Mutations in an antibody Fv modelled against an SCP-2 sterol transfer family protein from Micromonospora

Target sequence: MADPIAEFFTALTLRHDTAVRKITGTIRCDLVADGRIEYWFVDIKDGDMDVSREKRDADCLIRADKTLFRRFVTGEGNAMVAWLGYRIYIAGRTDLFRAFERLFPGPVGARDPRNLAGGPGSLAR

Starting Fv: VH: QVQLVESGGVVVQPGGSLRLSCAASGFTFSYSAMHWVRQAPGKGLEWVSLIMSTGGSTHYSDSVKGRFTISRDNSKNSLYLQMNSLRTEDTALYYCAKEGDDRDYGEWLDAWGQGTLVTVSS VL: QSVLTQPPSASGTPGQRVTISCSGSSAYNGLFFINWYQHLPGTAPKLLIYSDSYRASGVPDRFSGSKSGTSASLAISGLQSEDEADYYCAAAGKFNSPVFGGGTKLTVL

Predicted starting complex, target first:
Amino acid sequence: MADPIAEFFTALTLRHDTAVRKITGTIRCDLVADGRIEYWFVDIKDGDMDVSREKRDADCLIRADKTLFRRFVTGEGNAMVAWLGYRIYIAGRTDLFRAFERLFPGPVGARDPRNLAGGPGSLAR
Amino acid sequence: QVQLVESGGVVVQPGGSLRLSCAASGFTFSYSAMHWVRQAPGKGLEWVSLIMSTGGSTHYSDSVKGRFTISRDNSKNSLYLQMNSLRTEDTALYYCAKEGDDRDYGEWLDAWGQGTLVTVSS
Amino acid sequence: QSVLTQPPSASGTPGQRVTISCSGSSAYNGLFFINWYQHLPGTAPKLLIYSDSYRASGVPDRFSGSKSGTSASLAISGLQSEDEADYYCAAAGKFNSPVFGGGTKLTVL
Repeated sequence: MADPIAEFFTALTLRHDTAVRKITGTIRCDLVADGRIEYWFVDIKDGDMDVSREKRDADCLIRADKTLFRRFVTGEGNAMVAWLGYRIYIAGRTDLFRAFERLFPGPVGARDPRNLAGGPGSLAR
Repeated sequence: QVQLVESGGVVVQPGGSLRLSCAASGFTFSYSAMHWVRQAPGKGLEWVSLIMSTGGSTHYSDSVKGRFTISRDNSKNSLYLQMNSLRTEDTALYYCAKEGDDRDYGEWLDAWGQGTLVTVSS
Repeated sequence: QSVLTQPPSASGTPGQRVTISCSGSSAYNGLFFINWYQHLPGTAPKLLIYSDSYRASGVPDRFSGSKSGTSASLAISGLQSEDEADYYCAAAGKFNSPVFGGGTKLTVL
């Protein structure tokens, strides 16, 4: 049984997603569970992503309940809807959050290349 | 056992400079973000500054920003506070404090020193 | 920076239960924590409660913390004379900088 959050972040270092190809900046995810905070740091340089577990300041801070974040990385939840609903906390460069949100998988069982059908750029605005 | 020992507090004149030190032992210093917190006479605790575990990020309260510089030397298990352009309102007992050693554990200060007294007086 | 408001003083008699309030914490439910510190002047401050309700190591279970909405409470049951101290709530402020409440001086009558 793999940890889907860890799999998502680990996979970022191997991905060359067009959604972040023109993006440079840093994101820290604070995943809250059981009175603790799990930190993930993502450094994006022209679409190349490095990931670490270091607690560092970032251009964009994303803080969310870990169970809710797990739903984002499994395609069982929508991070933009959660943000608009005040279910997650975003601070700093929100354009980075919009780009990062496009890296989450689409709904399970829909069209396999959902980003191709709906265009990854349609969520960046 | 965790120990944090502050030093360098003395009486200085307004406009002067002073450097505080904090010697750490009993934990892996390089895994903890470190803080300075002060208490003016008759007042409550006031956060002053923090530095992340690697030294890559620093933050300051508005009351000291531009005048104080936090630093650390992980090879010496030491935390520092350089205080410039001191004012009488900077008079306080200055505490060194640490966050926990766990990367998923940290916005609370789980160990504190006894403090070092800085007096800014003409 | 968030402002955390505490009553400046509280009192109780030995054996009684006392609560100390802390208002003004984040409305983002469950995402930001209140911590509690005990401070006897002349000594190092001590962590009592972290993450709203978890007791620090060595803290007796007669100390408890809770949070509801933007309000948090520290409760001390079975009050003892050595509980006479200053008590501070604290939370993460802007960019996770700590913010302390003004403190509550607890007197044991």

The site comprised a set of target strands and their adjoining loops. It presented charged side chains, including Arg28, Lys55, Asp57 and Arg63, along with the more hydrophobic Ile37, Tyr86, Ile88 and Tyr89. Binder residues carry the prefix H: (heavy chain) or L: (light chain), and target residues carry none. Numbering is sequential along each chain and follows no antibody scheme.

All structures and binding outcomes here were predicted by a computer model, and none was measured. At each step, mutations chosen by a script were made in the parent, the best design up to that point, and the result was compared with it.

Step 1. H:tyrosine 105 was changed to glutamine and L:tyrosine 54 to arginine. The former had rested against Arg36 from CDR-H3, the latter against Asp34 and Gly35 from CDR-L2. By the model, the variant was more likely to bind, and it became the parent. H:Gln105 touched Tyr39 and made a backbone-to-backbone hydrogen bond with Ile37, while L:Arg54 lay against Asp34. Either the new bond or a positive charge beside that aspartate could have helped.

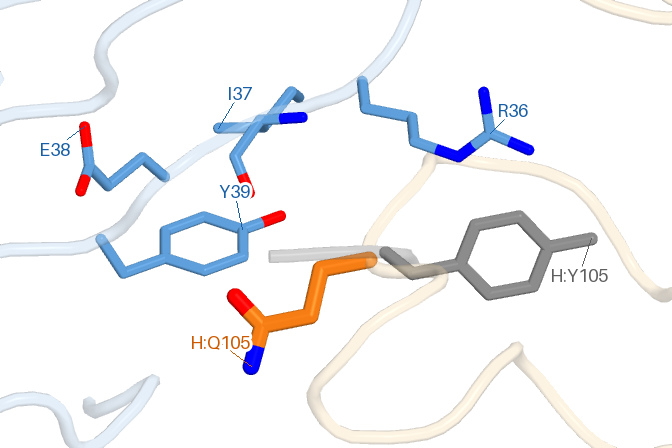
H:tyrosine 105 to glutamine, with Arg36, Ile37, Glu38 and Tyr39; in the close-ups the old side chain is gray, the new one orange and target residues blue. Only one of the repeated predictions is pictured each time, with dashes for its possible hydrogen bonds; the text counts only contacts that most of the models share.

Step 2. In CDR-L1, L:tyrosine 28 was changed to leucine and L:phenylalanine 32 to threonine. Both rings had contacted Tyr89, and L:Phe32 also met Arg63. Binding became far less likely in the model, so the parent was kept. Neither new residue held a steady contact, although L:Phe33 reached Ile37. Giving up both rings probably left the surface around Tyr89 poorly covered.

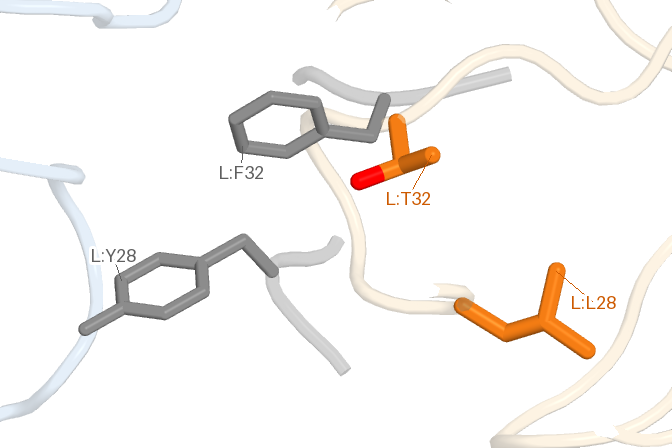
L:tyrosine 28 to leucine and L:phenylalanine 32 to threonine, with the old binder laid onto the new pose and no target residue close enough to draw.

Step 3. H:threonine 54, a CDR-H2 residue that only grazed Glu54, was changed to histidine. The predicted likelihood of binding hardly moved, and the mutation was dropped. The histidine lay against Arg56, and H:Met52 gained contact with Arg56 and Asp57, but this extra coverage apparently added little.

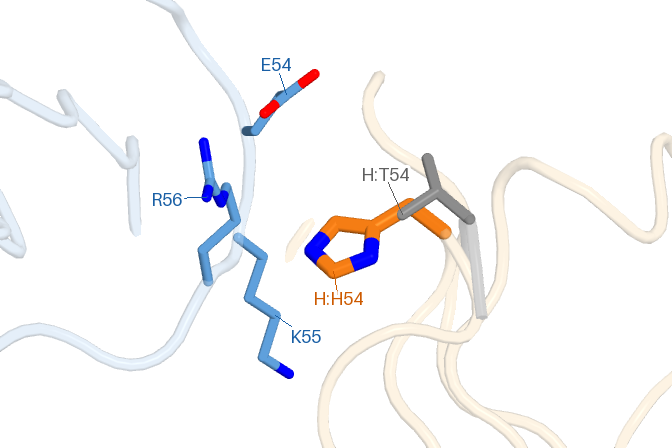
H:threonine 54 to histidine, with Glu54, Lys55 and Arg56.

Step 4. H:methionine 52 (CDR-H2) was changed to tyrosine and L:phenylalanine 33 (CDR-L1) to proline. The methionine had touched Lys55, and the phenylalanine Val32 and Gly35. The model judged this variant more likely to bind, and both mutations were carried forward. H:Tyr52 lay along Arg56 and Asp57, and L:Pro33 stayed against Gly35. The backbone of H:Gly106 gained a hydrogen bond to Lys55 and L:Leu31 reached Asp65, though L:Arg54 left Asp34 and H:Asp102 came near the like-charged Glu54. A better overall fit may explain the gain, which could not be assigned to either mutation.

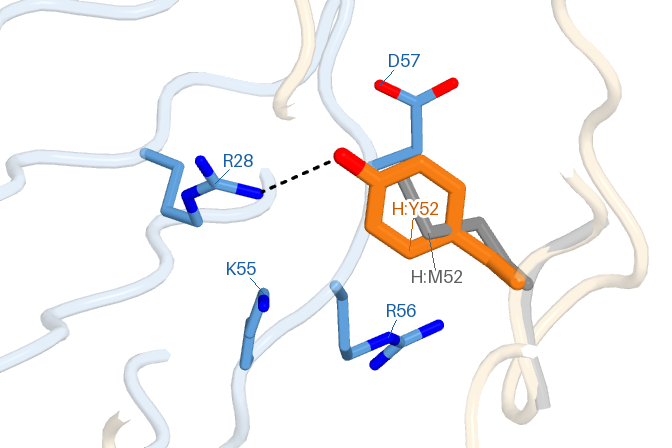
H:methionine 52 to tyrosine, with Arg28, Lys55, Arg56 and Asp57, the old binder laid onto the new pose.

Step 5. H:tyrosine 52, which lay on Arg56 and Asp57, was changed to arginine, and L:aspartate 52, which brushed Gly35 from CDR-L2, to asparagine. The result was much less likely to bind, by the model, and was discarded. H:Arg52 formed a salt bridge with Asp57, and L:Asn52 remained marginal. The pose shifted, however: H:Tyr31 and H:Ala33 moved onto the target's loop, while H:Ser57 and H:His59 lost their hydrogen bonds to Asp57. The new ion pair may have come at the cost of a better arrangement.

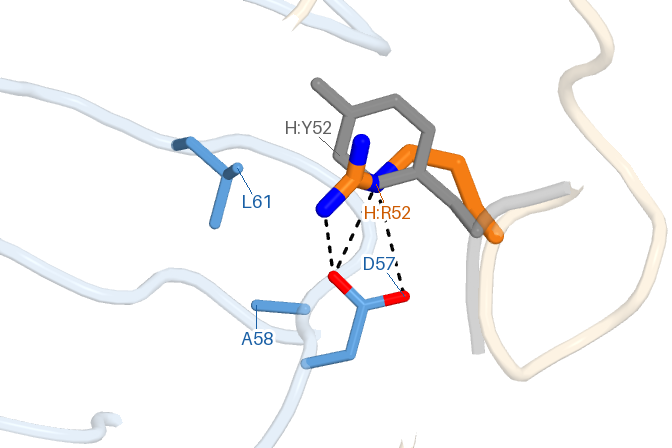
H:tyrosine 52 to arginine, with Asp57, Ala58 and Leu61, the old binder laid onto the new pose.

Step 6. H:tyrosine 52, again starting against Arg56 and Asp57, was changed to valine, and L:asparagine 96, hydrogen-bonded to Arg28 from CDR-L3, to leucine. The model found binding about as likely as before, and the parent stood. H:Val52 touched only Asp57, from which H:His59 disengaged and H:Ser57 lost its packing, while L:Leu96 settled against Leu61 and Arg63. New nonpolar contact may have offset the losses.

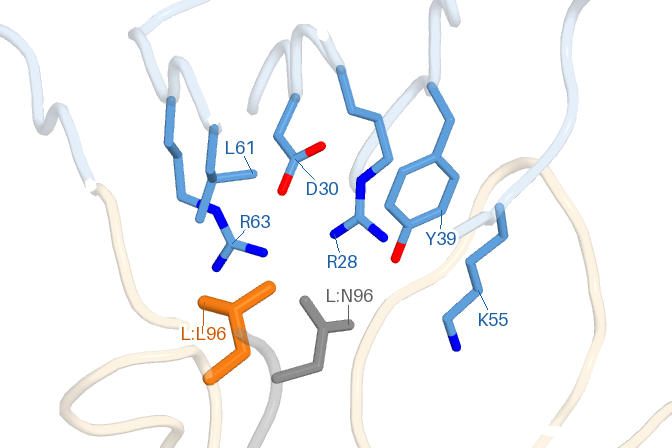
L:asparagine 96 to leucine, with Arg28, Asp30, Tyr39, Lys55, Leu61 and Arg63.

Step 7. L:asparagine 96, the hydrogen-bond partner of Arg28, was changed on its own to aspartate. This made binding more likely in the model, and the variant became the parent. L:Asp96 formed a salt bridge with Arg28 and touched Lys55. L:Phe95 also reached Gly92, and H:Asp102 was no longer close to Glu54. With the side chain's size nearly unchanged, attraction to the basic residues probably outweighed repulsion from nearby Asp30.

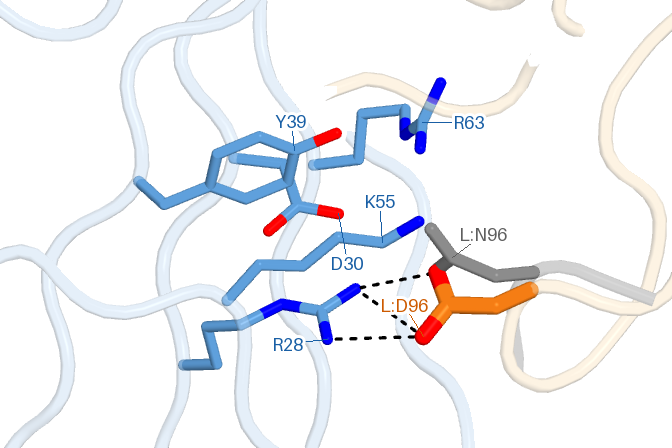
L:asparagine 96 to aspartate, with Arg28, Asp30, Tyr39, Lys55 and Arg63.

Step 8. H:glutamate 107 in CDR-H3 was changed to leucine. It had leaned on Ile37 and formed a salt bridge with Arg63. The model rated the variant less likely to bind, and it was set aside. Leucine only skimmed Tyr39 and Lys55, and H:Gly106 lost its hydrogen bond to Lys55. A nonpolar side chain presumably could not make up for the missing charge pair.

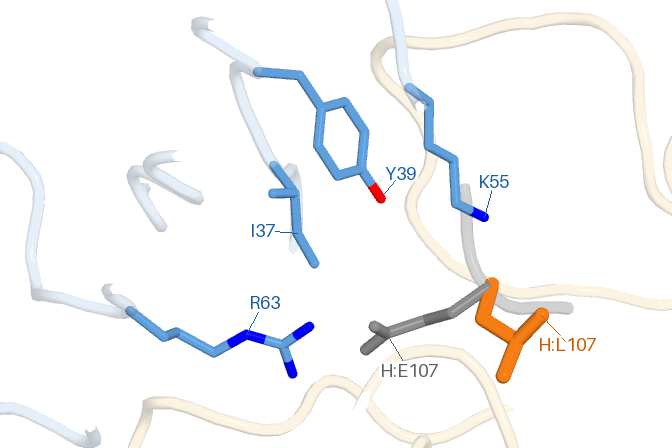
H:glutamate 107 to leucine, with Ile37, Tyr39, Lys55 and Arg63.

Step 9. H:tyrosine 52 was changed to methionine and H:glutamine 105 to tyrosine, restoring the starting residues. The tyrosine had contacted Arg56 and Asp57, while the glutamine by now only grazed Tyr39. Predicted binding became less likely, and the parent was retained. H:Met52 touched Asp57 and H:Tyr105 returned to Arg36. H:Arg103 engaged Tyr39 and Lys55, and H:Asp104 paired with Arg36, but H:Glu107 lost Ile37 and Arg63, and L:Ala27 lost Tyr86. The rearranged CDR-H3 contacts seemed a poor exchange, though either reversion could have been responsible.

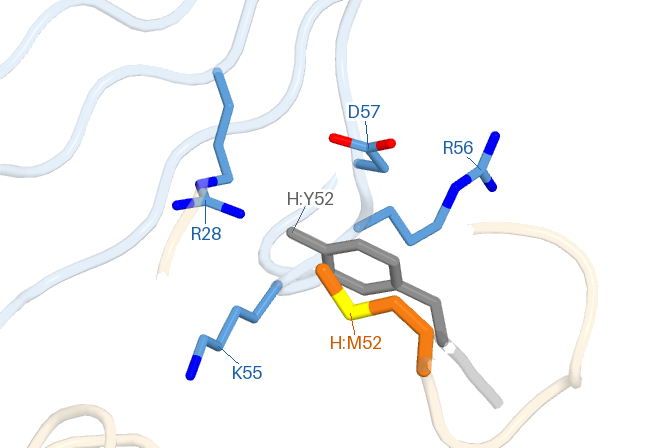
H:tyrosine 52 to methionine, with Arg28, Lys55, Arg56 and Asp57.

Step 10. H:glutamate 107, in contact with Ile37 and paired with Arg63, was changed to isoleucine. By the model, this variant was less likely to bind and did not replace the parent. Isoleucine made only glancing contact with Ile37, Tyr39, Lys55 and Arg63. No loss elsewhere was noted, which strengthened the inference that the carboxylate itself mattered.

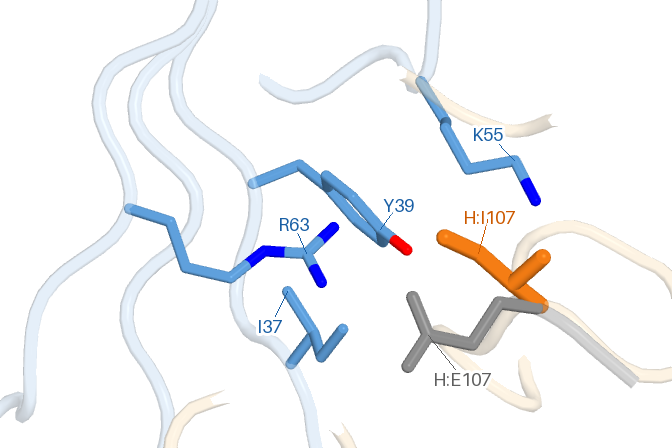
H:glutamate 107 to isoleucine, with Ile37, Tyr39, Lys55 and Arg63.

Step 11. L:alanine 27, a CDR-L1 residue touching Tyr86, was changed to valine, and L:arginine 54 to lysine. In this parent the arginine hydrogen-bonded to the Asp34 backbone and lay against the like-charged Arg36. The modelled chance of binding was essentially unchanged, and neither mutation was kept. L:Val27 still met Tyr86, and L:Lys54 touched Arg36 without the hydrogen bond. Both positions appeared to tolerate conservative changes.

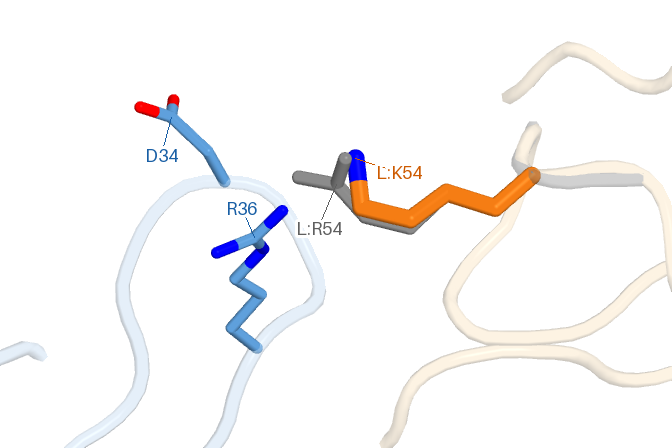
L:arginine 54 to lysine, with Asp34 and Arg36.

Step 12. L:tyrosine 28 and L:arginine 54 were each changed to asparagine. The tyrosine had covered Tyr86, Ile88 and Tyr89, and the arginine had engaged Asp34 and Arg36. The pair left the design less likely to bind in the model, so the parent remained. Neither asparagine kept a stable contact, and L:Ala27 lost Tyr86. These short polar side chains probably lacked the necessary reach, although their separate costs were unknown.

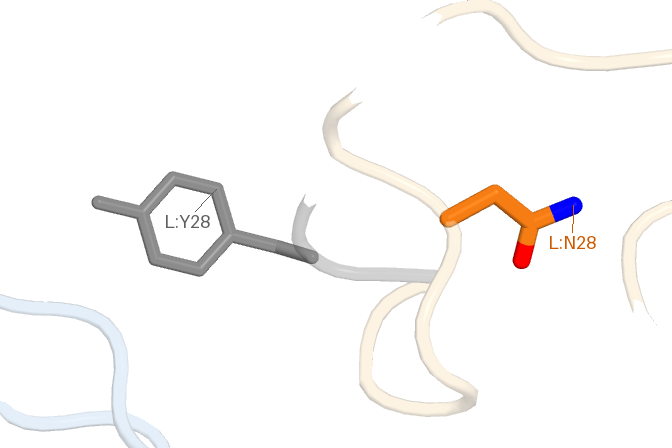
L:tyrosine 28 to asparagine, with the old binder laid onto the new pose and no target residue close enough to draw.

Step 13. H:glutamate 99, which formed a salt bridge with Lys55 from CDR-H3, was changed to aspartate. The model considered binding less likely, and the glutamate was kept. The salt bridge survived, but H:Gly106 lost its bond to Lys55, and H:Glu107 lost both Ile37 and Arg63. Maintaining the ion pair with a shorter side chain may have pulled the rest of the loop out of position.

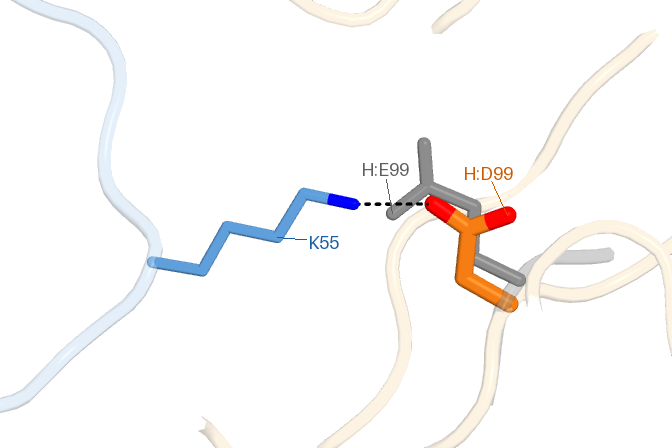
H:glutamate 99 to aspartate, with Lys55.

Step 14. L:tyrosine 28, lying across Tyr86, Ile88 and Tyr89, was changed on its own to leucine. The variant was about as likely to bind as the parent, by the model, and was not adopted. L:Leu28 contacted Arg87, Ile88 and Tyr89, while L:Ala27 lost Tyr86. Nonpolar bulk thus seemed sufficient here. This pointed to L:phenylalanine 32 to threonine, alone or in combination, as the cause of the large drop in step 2, although the parents differed.

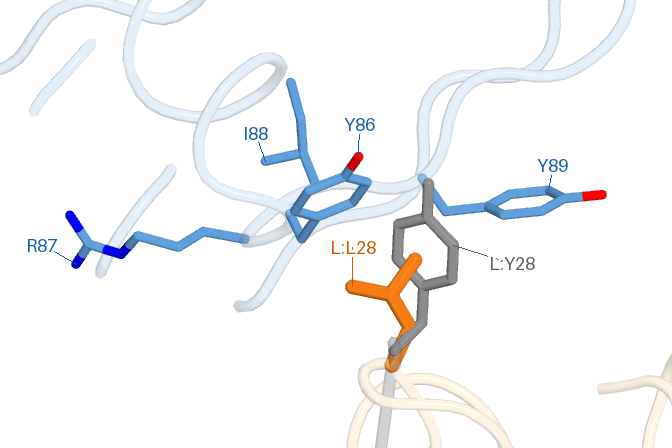
L:tyrosine 28 to leucine, with Tyr86, Arg87, Ile88 and Tyr89.

The best design overall came from step 7 and carried H:Tyr52, H:Gln105, L:Pro33, L:Arg54 and L:Asp96. By the model, it was far more likely to bind than the starting Fv, and its interface was predicted with confidence.

Final Fv: VH: QVQLVESGGVVVQPGGSLRLSCAASGFTFSYSAMHWVRQAPGKGLEWVSLIYSTGGSTHYSDSVKGRFTISRDNSKNSLYLQMNSLRTEDTALYYCAKEGDDRDQGEWLDAWGQGTLVTVSS VL: QSVLTQPPSASGTPGQRVTISCSGSSAYNGLFPINWYQHLPGTAPKLLIYSDSRRASGVPDRFSGSKSGTSASLAISGLQSEDEADYYCAAAGKFDSPVFGGGTKLTVL

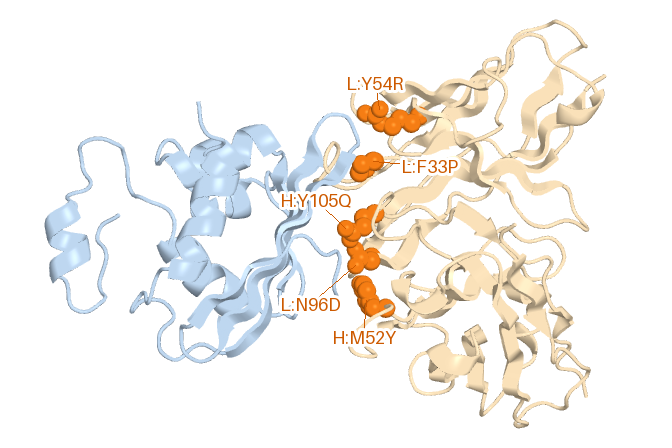
The whole final complex, with the target pale blue, the binder pale orange and side chains that differ from the start as orange spheres.

The predictions favored a binder that met the target's basic residues with well-placed carboxylates: L:Asp96 for Arg28, H:Glu99 for Lys55 and H:Glu107 for Arg63. Single mutations supported each of these, and at H:99 length mattered as well as charge. Around Ile88 and Tyr89, the predictions favored nonpolar bulk, with tyrosine or leucine at L:28 and, less certainly, phenylalanine at L:32, alongside L:Leu31. Asp57 was held by the neutral H:Tyr52, H:Ser57 and H:His59. H:Gln105, L:Pro33 and L:Arg54 belonged to the favored design but, like H:Tyr52, were never tested alone.

The predictions argued against leucine or isoleucine at H:107 and aspartate at H:99. On the evidence of paired mutations only, they also disfavored short polar residues at L:28, L:32 and L:54, and arginine at H:52. New contacts, even salt bridges, brought no predicted gain when the established ones to Asp57 or Arg63 were lost.